# Substitutions in a minibinder against a Poaceae BPM/SPOP BACK domain-containing protein

The target is a BPM/SPOP BACK domain-containing protein from Poaceae.

Target sequence: MYTDALPEGDALGDSPTETFQDLLAVADRYALDRLKLICTSKLWGNMSVDTFASTLSCAETYNCPELKKKCVAFFAEEKNFKKIVLTGGYIQLMQKFPSILAELREKVGA

Starting binder: NLEEEIAELKAAIKLHENLIKKLEKDPEYYDAYTRELISFFRFLIRIFRRLLKRAEKKLKKANQ

Here is the predicted structure of the unmutated complex.
């Protein structure tokens, strides 16, 4: 998967996904519910094989159940999970959040 | 495309087999989470083997 529109390592050094993940942390810390919804919407809009692990990690860390449901559904698609398991973030995600294993298994197995 | 899919599925299977072997040899093997993780990896391996067999069958037909 690639995009020609976004150069890696631009002057800011941040990706849109990382930016909204950082904003989500702020929104959760200060109980900014509307900002939290905006961030989860943007994170879902930018979902890809490469952003899956960090995005699901954020959904668990900052208690975003709707984003979590969407991440689980994204993983359960055959085209996605066979590629996600080869990404660098996959193993770390599985080790950090035991709570997700049952949901992932249920949706892949359905 | 089929050849890429086959290579990815084989890599996924090997990755999970190696992870299971490491977890089974770990002194922390009896941790409940470790057992659940091994069970999940075995579940995925079954799925990947099914997908691999399907992809290999498609490739064989494409070459006829």
């Amino acid at each position: 998967m690639y995009t020609d529109a976004l150069p890696e390592g631009d002057a800011l050094g941040d990706s849109p996904t990382e930016t909204f993940q950082d904003l989500l942390a702020v929104a959760d810390r200060y109980a900014l519910d509307r900002l939290k919804l905006i961030c989860t919407s943007k994170l879902w809009g930018n979902m890809s094989v490469d952003t899956f692990a960090s995005t699901l990690s954020c959904a668990e860390t900052y208690n975003c159940p709707e984003l979590k449901k969407k991440c689980v559904a994204f993983f359960a698609e055959e085209k996605n999970f066979k590629k996600i398991v080869l990404t660098g973030g996959y193993i770390q995600l599985m080790q950090k959040f035991p709570s997700i294993l049952a949901e992932l298994r249920e949706k892949v197995g359905a | 495309n089929l050849e890429e899919e086959i290579a990815e599925l084989k890599a996924a299977i090997k990755l999970h087999e190696n992870l299971i072997k490491k977890l089974e040899k770990d002194p922390e093997y009896y941790d409940a989470y470790t057992r659940e993780l091994i069970s999940f990896f075995r579940f995925l391996i079954r799925i990947f083997r099914r997908l691999l067999k399907r992809a290999e069958k498609k490739l064989k037909k494409a070459n006829q």

All structures and outcomes here are computed predictions about the interface, not measurements.

## L19N, F40V, I47M and F48L

The predicted consequence of L19N, F40V, I47M and F48L for complex formation is a large loss. In the starting binder, F40 lies against target F75, L101, L104 and R105, while F48 covers target F81, K82 and V85. Binder L19 and I47 meet target I91 and F81, respectively.

The variant cannot be placed reliably on the target. Shrinking both aromatic side chains plausibly leaves hydrophobic surface uncovered, though the four effects cannot be separated. The starting design remains the running best.

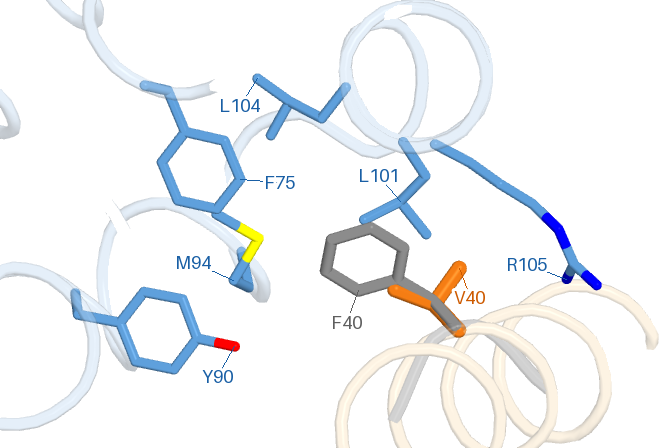
F40V overlaid on the earlier pose near target F75, L101, L104 and R105, with the old side chain gray, the new one orange and target residues blue. These views use one predicted model apiece and draw its polar contacts as dashes; the discussion ignores those that don't recur across predictions.

## A12L, F40Q, F41Y and R46K

Together, A12L, F40Q, F41Y and R46K are expected to leave the binder holding the target far less tightly. Beforehand, binder A12 grazes target V85 and L86, F41 grazes target Y90, and R46 sits near the similarly positive target R105, a pairing that lysine would not relieve. No dependable complex emerges. One suspect is polar glutamine in the largely hydrophobic site that F40 occupies.

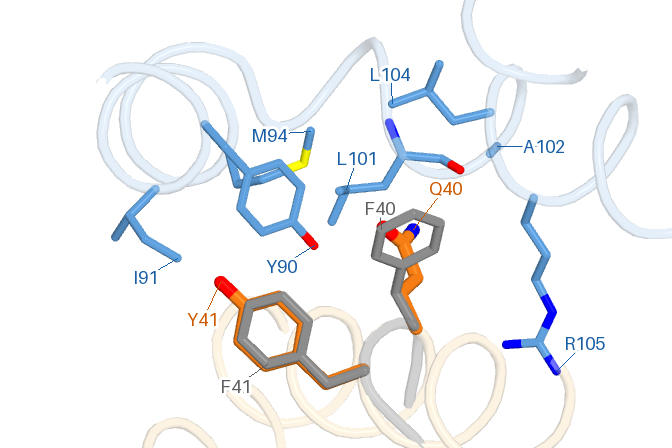
F40Q and F41Y overlaid on the earlier pose, with target Y90, M94, L101 and R105.

## A12K and L51K

Compared with the running best, the binder carrying A12K and L51K shows a large loss of predicted affinity. Binder A12, on the first helix, lies beside target V85 and L86, and L51, on the second, rests on target E78 and F81. The new contacts are uncertain, but both lysines would bring charge toward nonpolar side chains, where shedding water is costly.

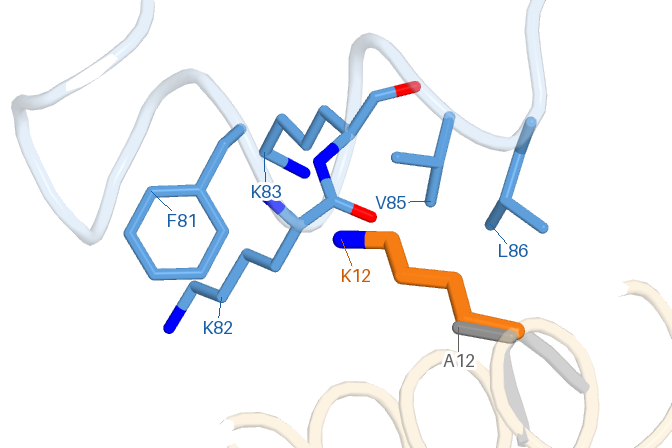
A12K overlaid on the earlier pose, near target K82, V85 and L86.

## R46V and L51G

From what the model says, R46V with L51G likely diminishes binding. V46 removes a positive charge near target R105, and G51 gives up leucine's packing against target E78 and F81. Neither new residue keeps a steady contact.

Elsewhere, binder L37 and F40 reach target M94, and binder L44 reaches target F81. The lost leucine, along with glycine's poor helix propensity, may outweigh those gains.

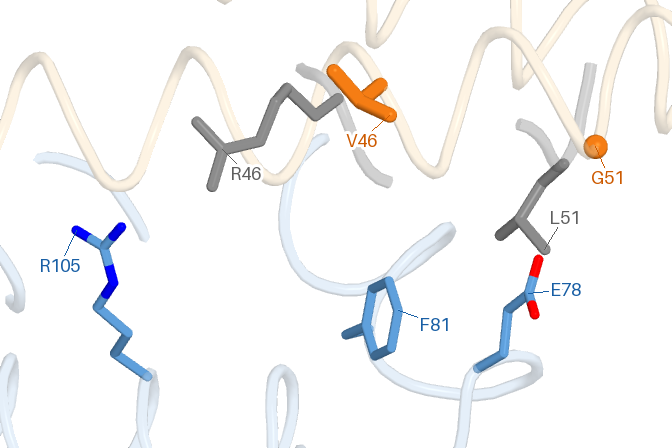
L51G and R46V with target E78, F81 and R105.

## E8W, A12P, L37F and L51R

For E8W, A12P, L37F and L51R, the computed effect on complex formation is a large loss. Binder F37 spreads from target L101 onto M94, Q95 and P98, and binder W8 and P12 both meet target L86. However, position 8 loses its salt bridge to target K83, and while R51 pairs with target E78, binder R54 stops doing so. Proline may also strain the first helix, so broader packing need not mean a better design.

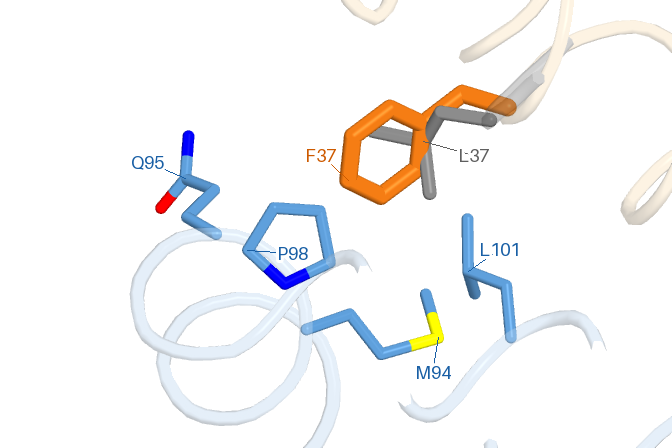
L37F with target M94, Q95, P98 and L101.

## F41L, F43M, L51M and R54H

F41L, F43M, L51M and R54H probably leave the binder much more loosely bound, according to the prediction. All four lie on the second helix, where F43 ordinarily covers target R105, V108 and G109, and R54 forms a salt bridge with target E78. The variant's placement is unreliable. Losing two flat rings and trading arginine for mostly neutral histidine could weaken both packing and charge pairing.

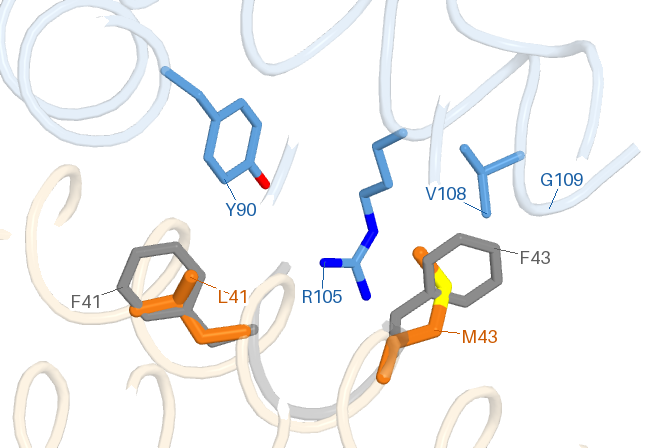
F43M and F41L with target Y90, R105, V108 and G109.

## L9N, A12K, Y33R and E36Y

Against the running best, the variant with L9N, A12K, Y33R and E36Y shows a steep drop in modelled affinity. Originally, binder L9 leans on target K82 and E36 brushes target L101. Binder Y33 meets target P98 and L101 and hydrogen bonds to the M94 backbone. With no trustworthy complex, the cause stays open, although lysine again lands beside the target's nonpolar V85 and L86.

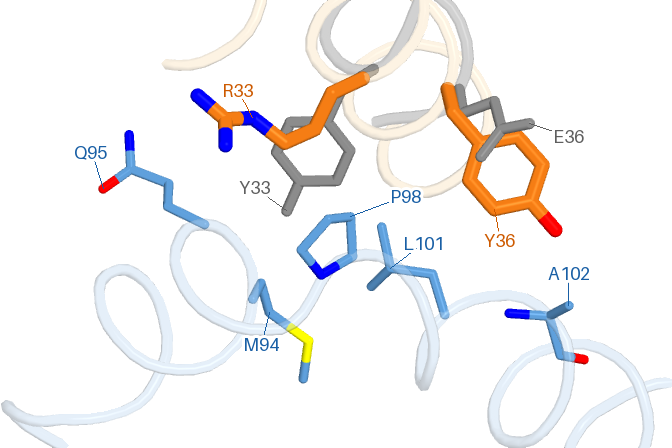
Y33R and E36Y with target M94, P98 and L101.

## E8K, E36G, L37F and L51A

The model suggests that E8K, E36G, L37F and L51A greatly diminish binding. It offers no firm arrangement of the two chains, so the old contacts are the only guide. E8K reverses the charge facing target K83, and L51A shortens the side chain resting on target E78 and F81. Glycine at 36 may also loosen the binder's second helix.

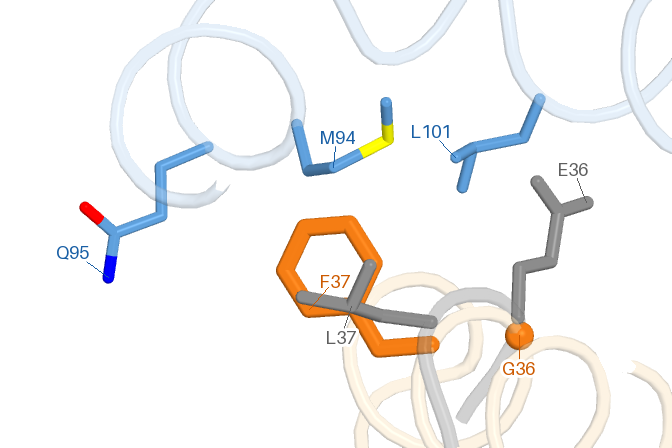
L37F and E36G overlaid on the earlier pose, with target M94, Q95 and L101.

## A11L, H16M, S39E and F48T

A11L, H16M, S39E and F48T bring a large predicted loss in complex formation. In the running best, H16 lies against target V85 and Y90 and hydrogen bonds to the latter, while S39 hydrogen bonds to target R105. Where the variant sits is unclear. Methionine is a poor stand-in for histidine's polar ring, and threonine is probably too small to replace F48 across target F81, K82 and V85.

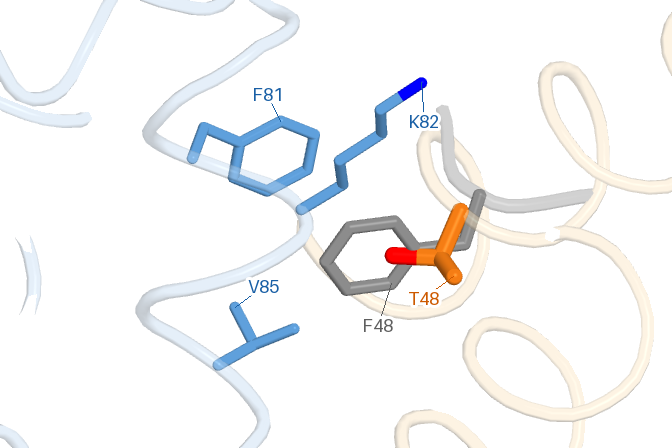
F48T with target F81, K82 and V85.

## H16Y, F41L, F43Y and F48L

With H16Y, F41L, F43Y and F48L, the binder is expected to grip the target far less tightly. These substitutions look conservative, yet no convincing complex results. Tyrosine at 16 may not reproduce histidine's hydrogen bond geometry with target Y90, and leucine at 48 offers less surface to target F81 and V85. The starting design is still the running best.

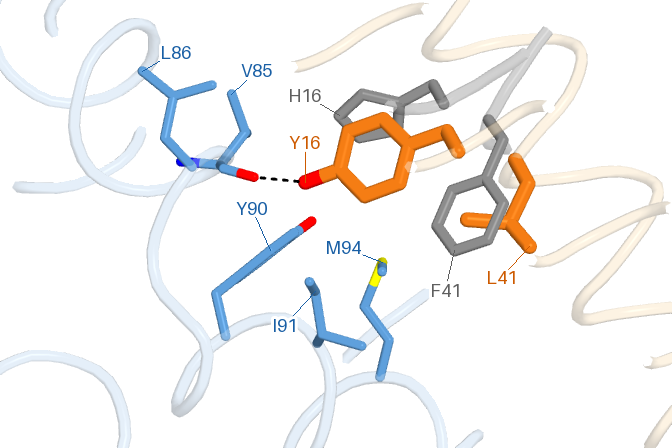
H16Y and F41L with target V85, L86, Y90 and M94.

## A32K, Y33P, F41Y and A55V

Relative to the running best, the binder carrying A32K, Y33P, F41Y and A55V shows a gain in predicted affinity. Where F41 only grazes target Y90, Y41 settles against target M94, and binder F40 gains contact with M94 too. P33 gives up tyrosine's hydrogen bond and packing, and neither K32 nor V55 steadily touches the target.

Closer packing around the methionine is a plausible explanation, and proline is often tolerated near the start of a helix. No substitution is isolated, however, and all four carry forward in the new running best.

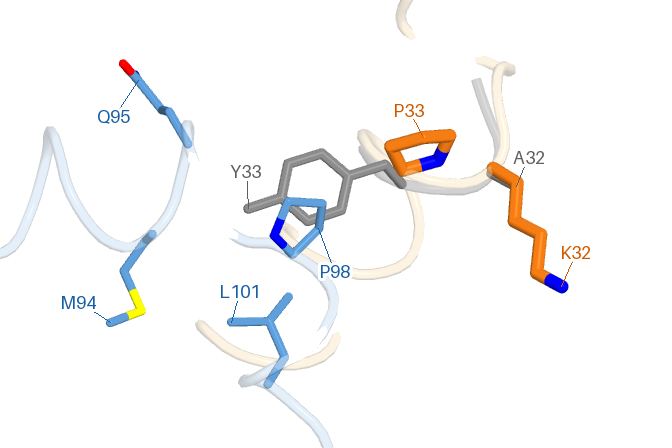
Y33P and A32K with target M94, Q95, P98 and L101.

## I45T and I47V

Going by the model, I45T with I47V likely enhances binding. Binder V47 keeps isoleucine's contact with target F81 and adds target V108, while position 45 has no lasting target contact before or after. The smaller branched side chain may fit better between these hydrophobic residues, though an indirect contribution from T45 is possible. Both substitutions join the running best.

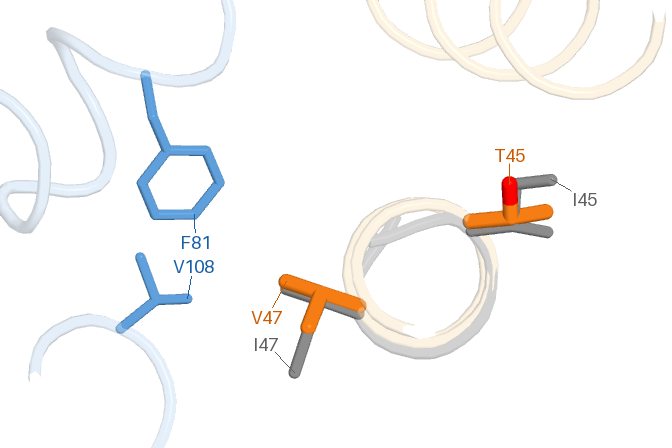
I47V and I45T with target F81 and V108.

## E8Y, L15I, H16R and L37M

The modelled consequence of E8Y, L15I, H16R and L37M for complex formation is a large loss. In the running best, L37 now lies against target M94, Q95 and L101, and L15 skims target V85 and L86. The variant has no reliable binding geometry. Tyrosine cannot keep E8's salt bridge to target K83, and a long, charged arginine may fit poorly against target V85 and Y90.

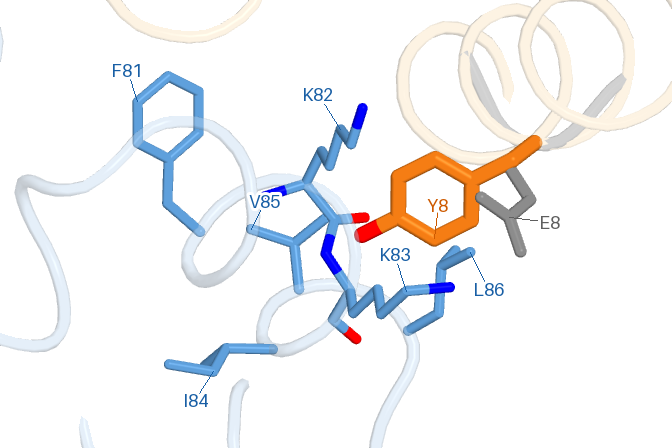
E8Y overlaid on the earlier pose, near target K82, K83 and L86.

## Y41N and F48M

Y41N and F48M are predicted to leave the binder much less tightly attached. N41 still meets target M94 but loses tyrosine's packing with target Y90. M48 only skims target F81 and V85, whereas phenylalanine sits firmly against both and K82. New contacts from binder E5, A12 and L15 do not compensate, which suggests that one or both rings supply important packing surface.

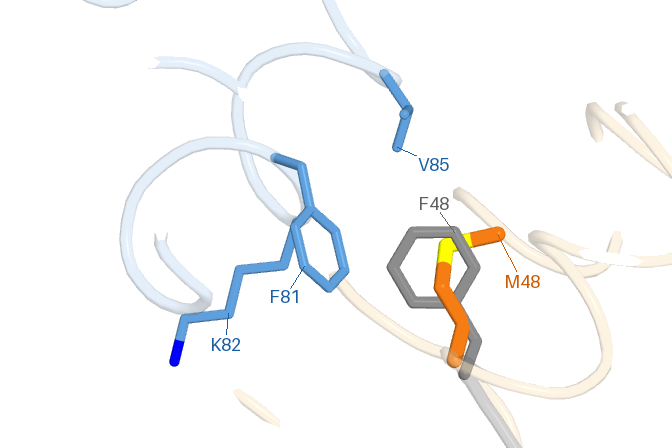
F48M with target F81, K82 and V85.

## E8Y, A12Y, F43D and R54N

Next to the running best, the variant with E8Y, A12Y, F43D and R54N shows a sharp fall in computed affinity. It removes the binder's salt bridge partners for target K83 and E78, along with the ring covering target R105 and V108. Aspartate could in principle pair with that arginine, but no dependable structure supports this. Tyrosine at 12 may also crowd target V85 and L86.

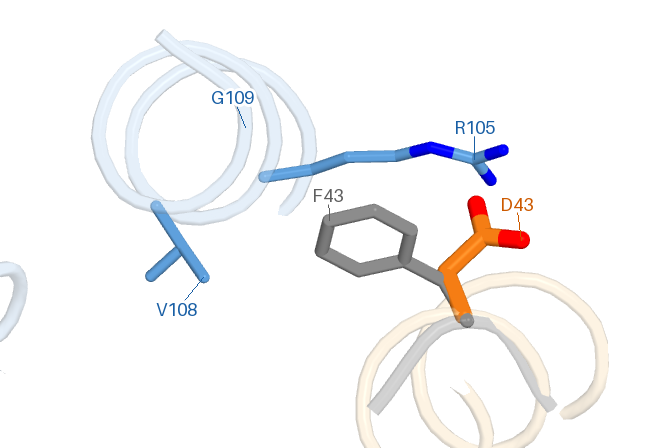
F43D overlaid on the earlier pose, with target R105, V108 and G109.

## H16F and L44W

By the model's account, H16F with L44W likely weakens binding greatly. Phenylalanine cannot make H16's hydrogen bond to target Y90. Binder L44 only lightly touches target F75, V85 and Y90, but that need not mean there is room for tryptophan. Either a lost bond or crowding could be responsible, and the variant's placement is too uncertain to tell.

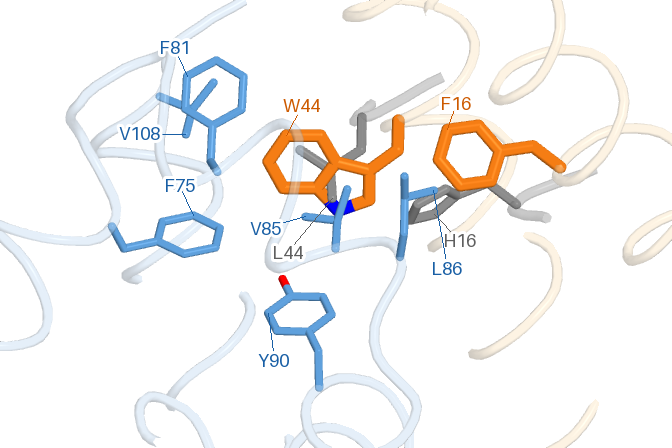
L44W and H16F with target F75, F81, V85 and Y90.

## F40Y and L51E

For complex formation, the predicted result of F40Y and L51E is a large loss. Binder F40 sits among target M94, L101, L104 and R105, where an added hydroxyl may lack room or a partner. Glutamate at 51 would put negative charge beside target E78 and remove leucine's packing with target F81. Both explanations rest on the old contacts, since the new ones cannot be assigned with confidence.

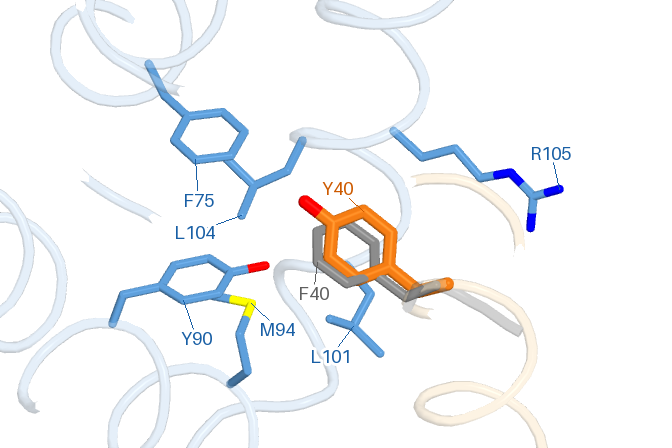
F40Y with target M94, L101, L104 and R105.

## L9M and A11K

In the prediction, L9M and A11K probably leave the binder holding the target about as tightly. M9 rests on target K82 as leucine does, and K11 turns a glancing touch on target L86 into packing, presumably through its hydrocarbon stem. Binder E8 also meets that leucine. The added contacts bring no clear benefit, so neither substitution is kept.

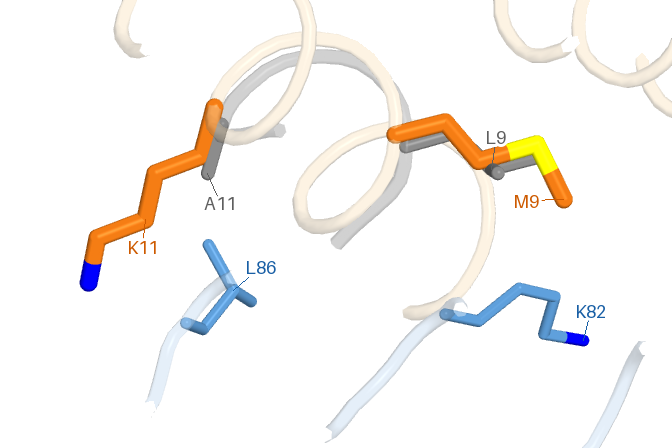
A11K and L9M with target K82 and L86.

## The resulting design and what the target wants

The best design overall carries A32K, Y33P, F41Y, I45T, I47V and A55V. It is predicted to bind better than the starting design, with a confidently modelled interface.

Final binder: NLEEEIAELKAAIKLHENLIKKLEKDPEYYDKPTRELISFYRFLTRVFRRLLKRVEKKLKKANQ

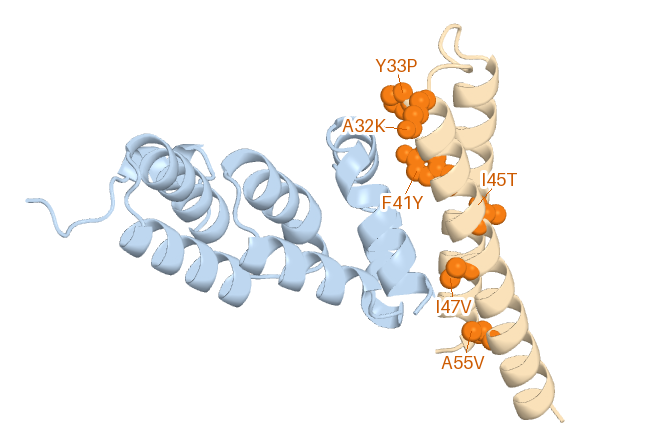
The whole final complex, with the target pale blue, the binder pale orange and side chains that differ from the start as orange spheres.

The predictions favor a hydrophobic, ring-rich face on the binder's second helix. L37, F40 and Y41 gather around target M94, with F40 extending to target L101 and L104, while F43 covers target R105 and V108. Binder V47, F48 and L51 surround target F81, supplying a compact branched side chain, a ring and a larger aliphatic one. On the first helix, L19 meets target I91, and either leucine or methionine at 9 appears to suit target K82.

The favored designs also keep their polar partners. Binder H16 and S39 hydrogen bond to target Y90 and R105, respectively. Acidic binder E5 and E8 pair with target K82 and K83, and basic R54 pairs with target E78. The contacts of binder Y33 appear dispensable, at least alongside the substitutions that accompany Y33P.

The predictions disfavor every variant that replaces binder E8, A12, H16, L37, F40, F43, F48, L51 or R54, although these substitutions always come in combination, so individual blame is uncertain. On that evidence, avoid shrinking the central rings, putting bulk or charge at position 12, making position 51 tiny or charged, and removing the salt bridges or the hydrogen bond to target Y90.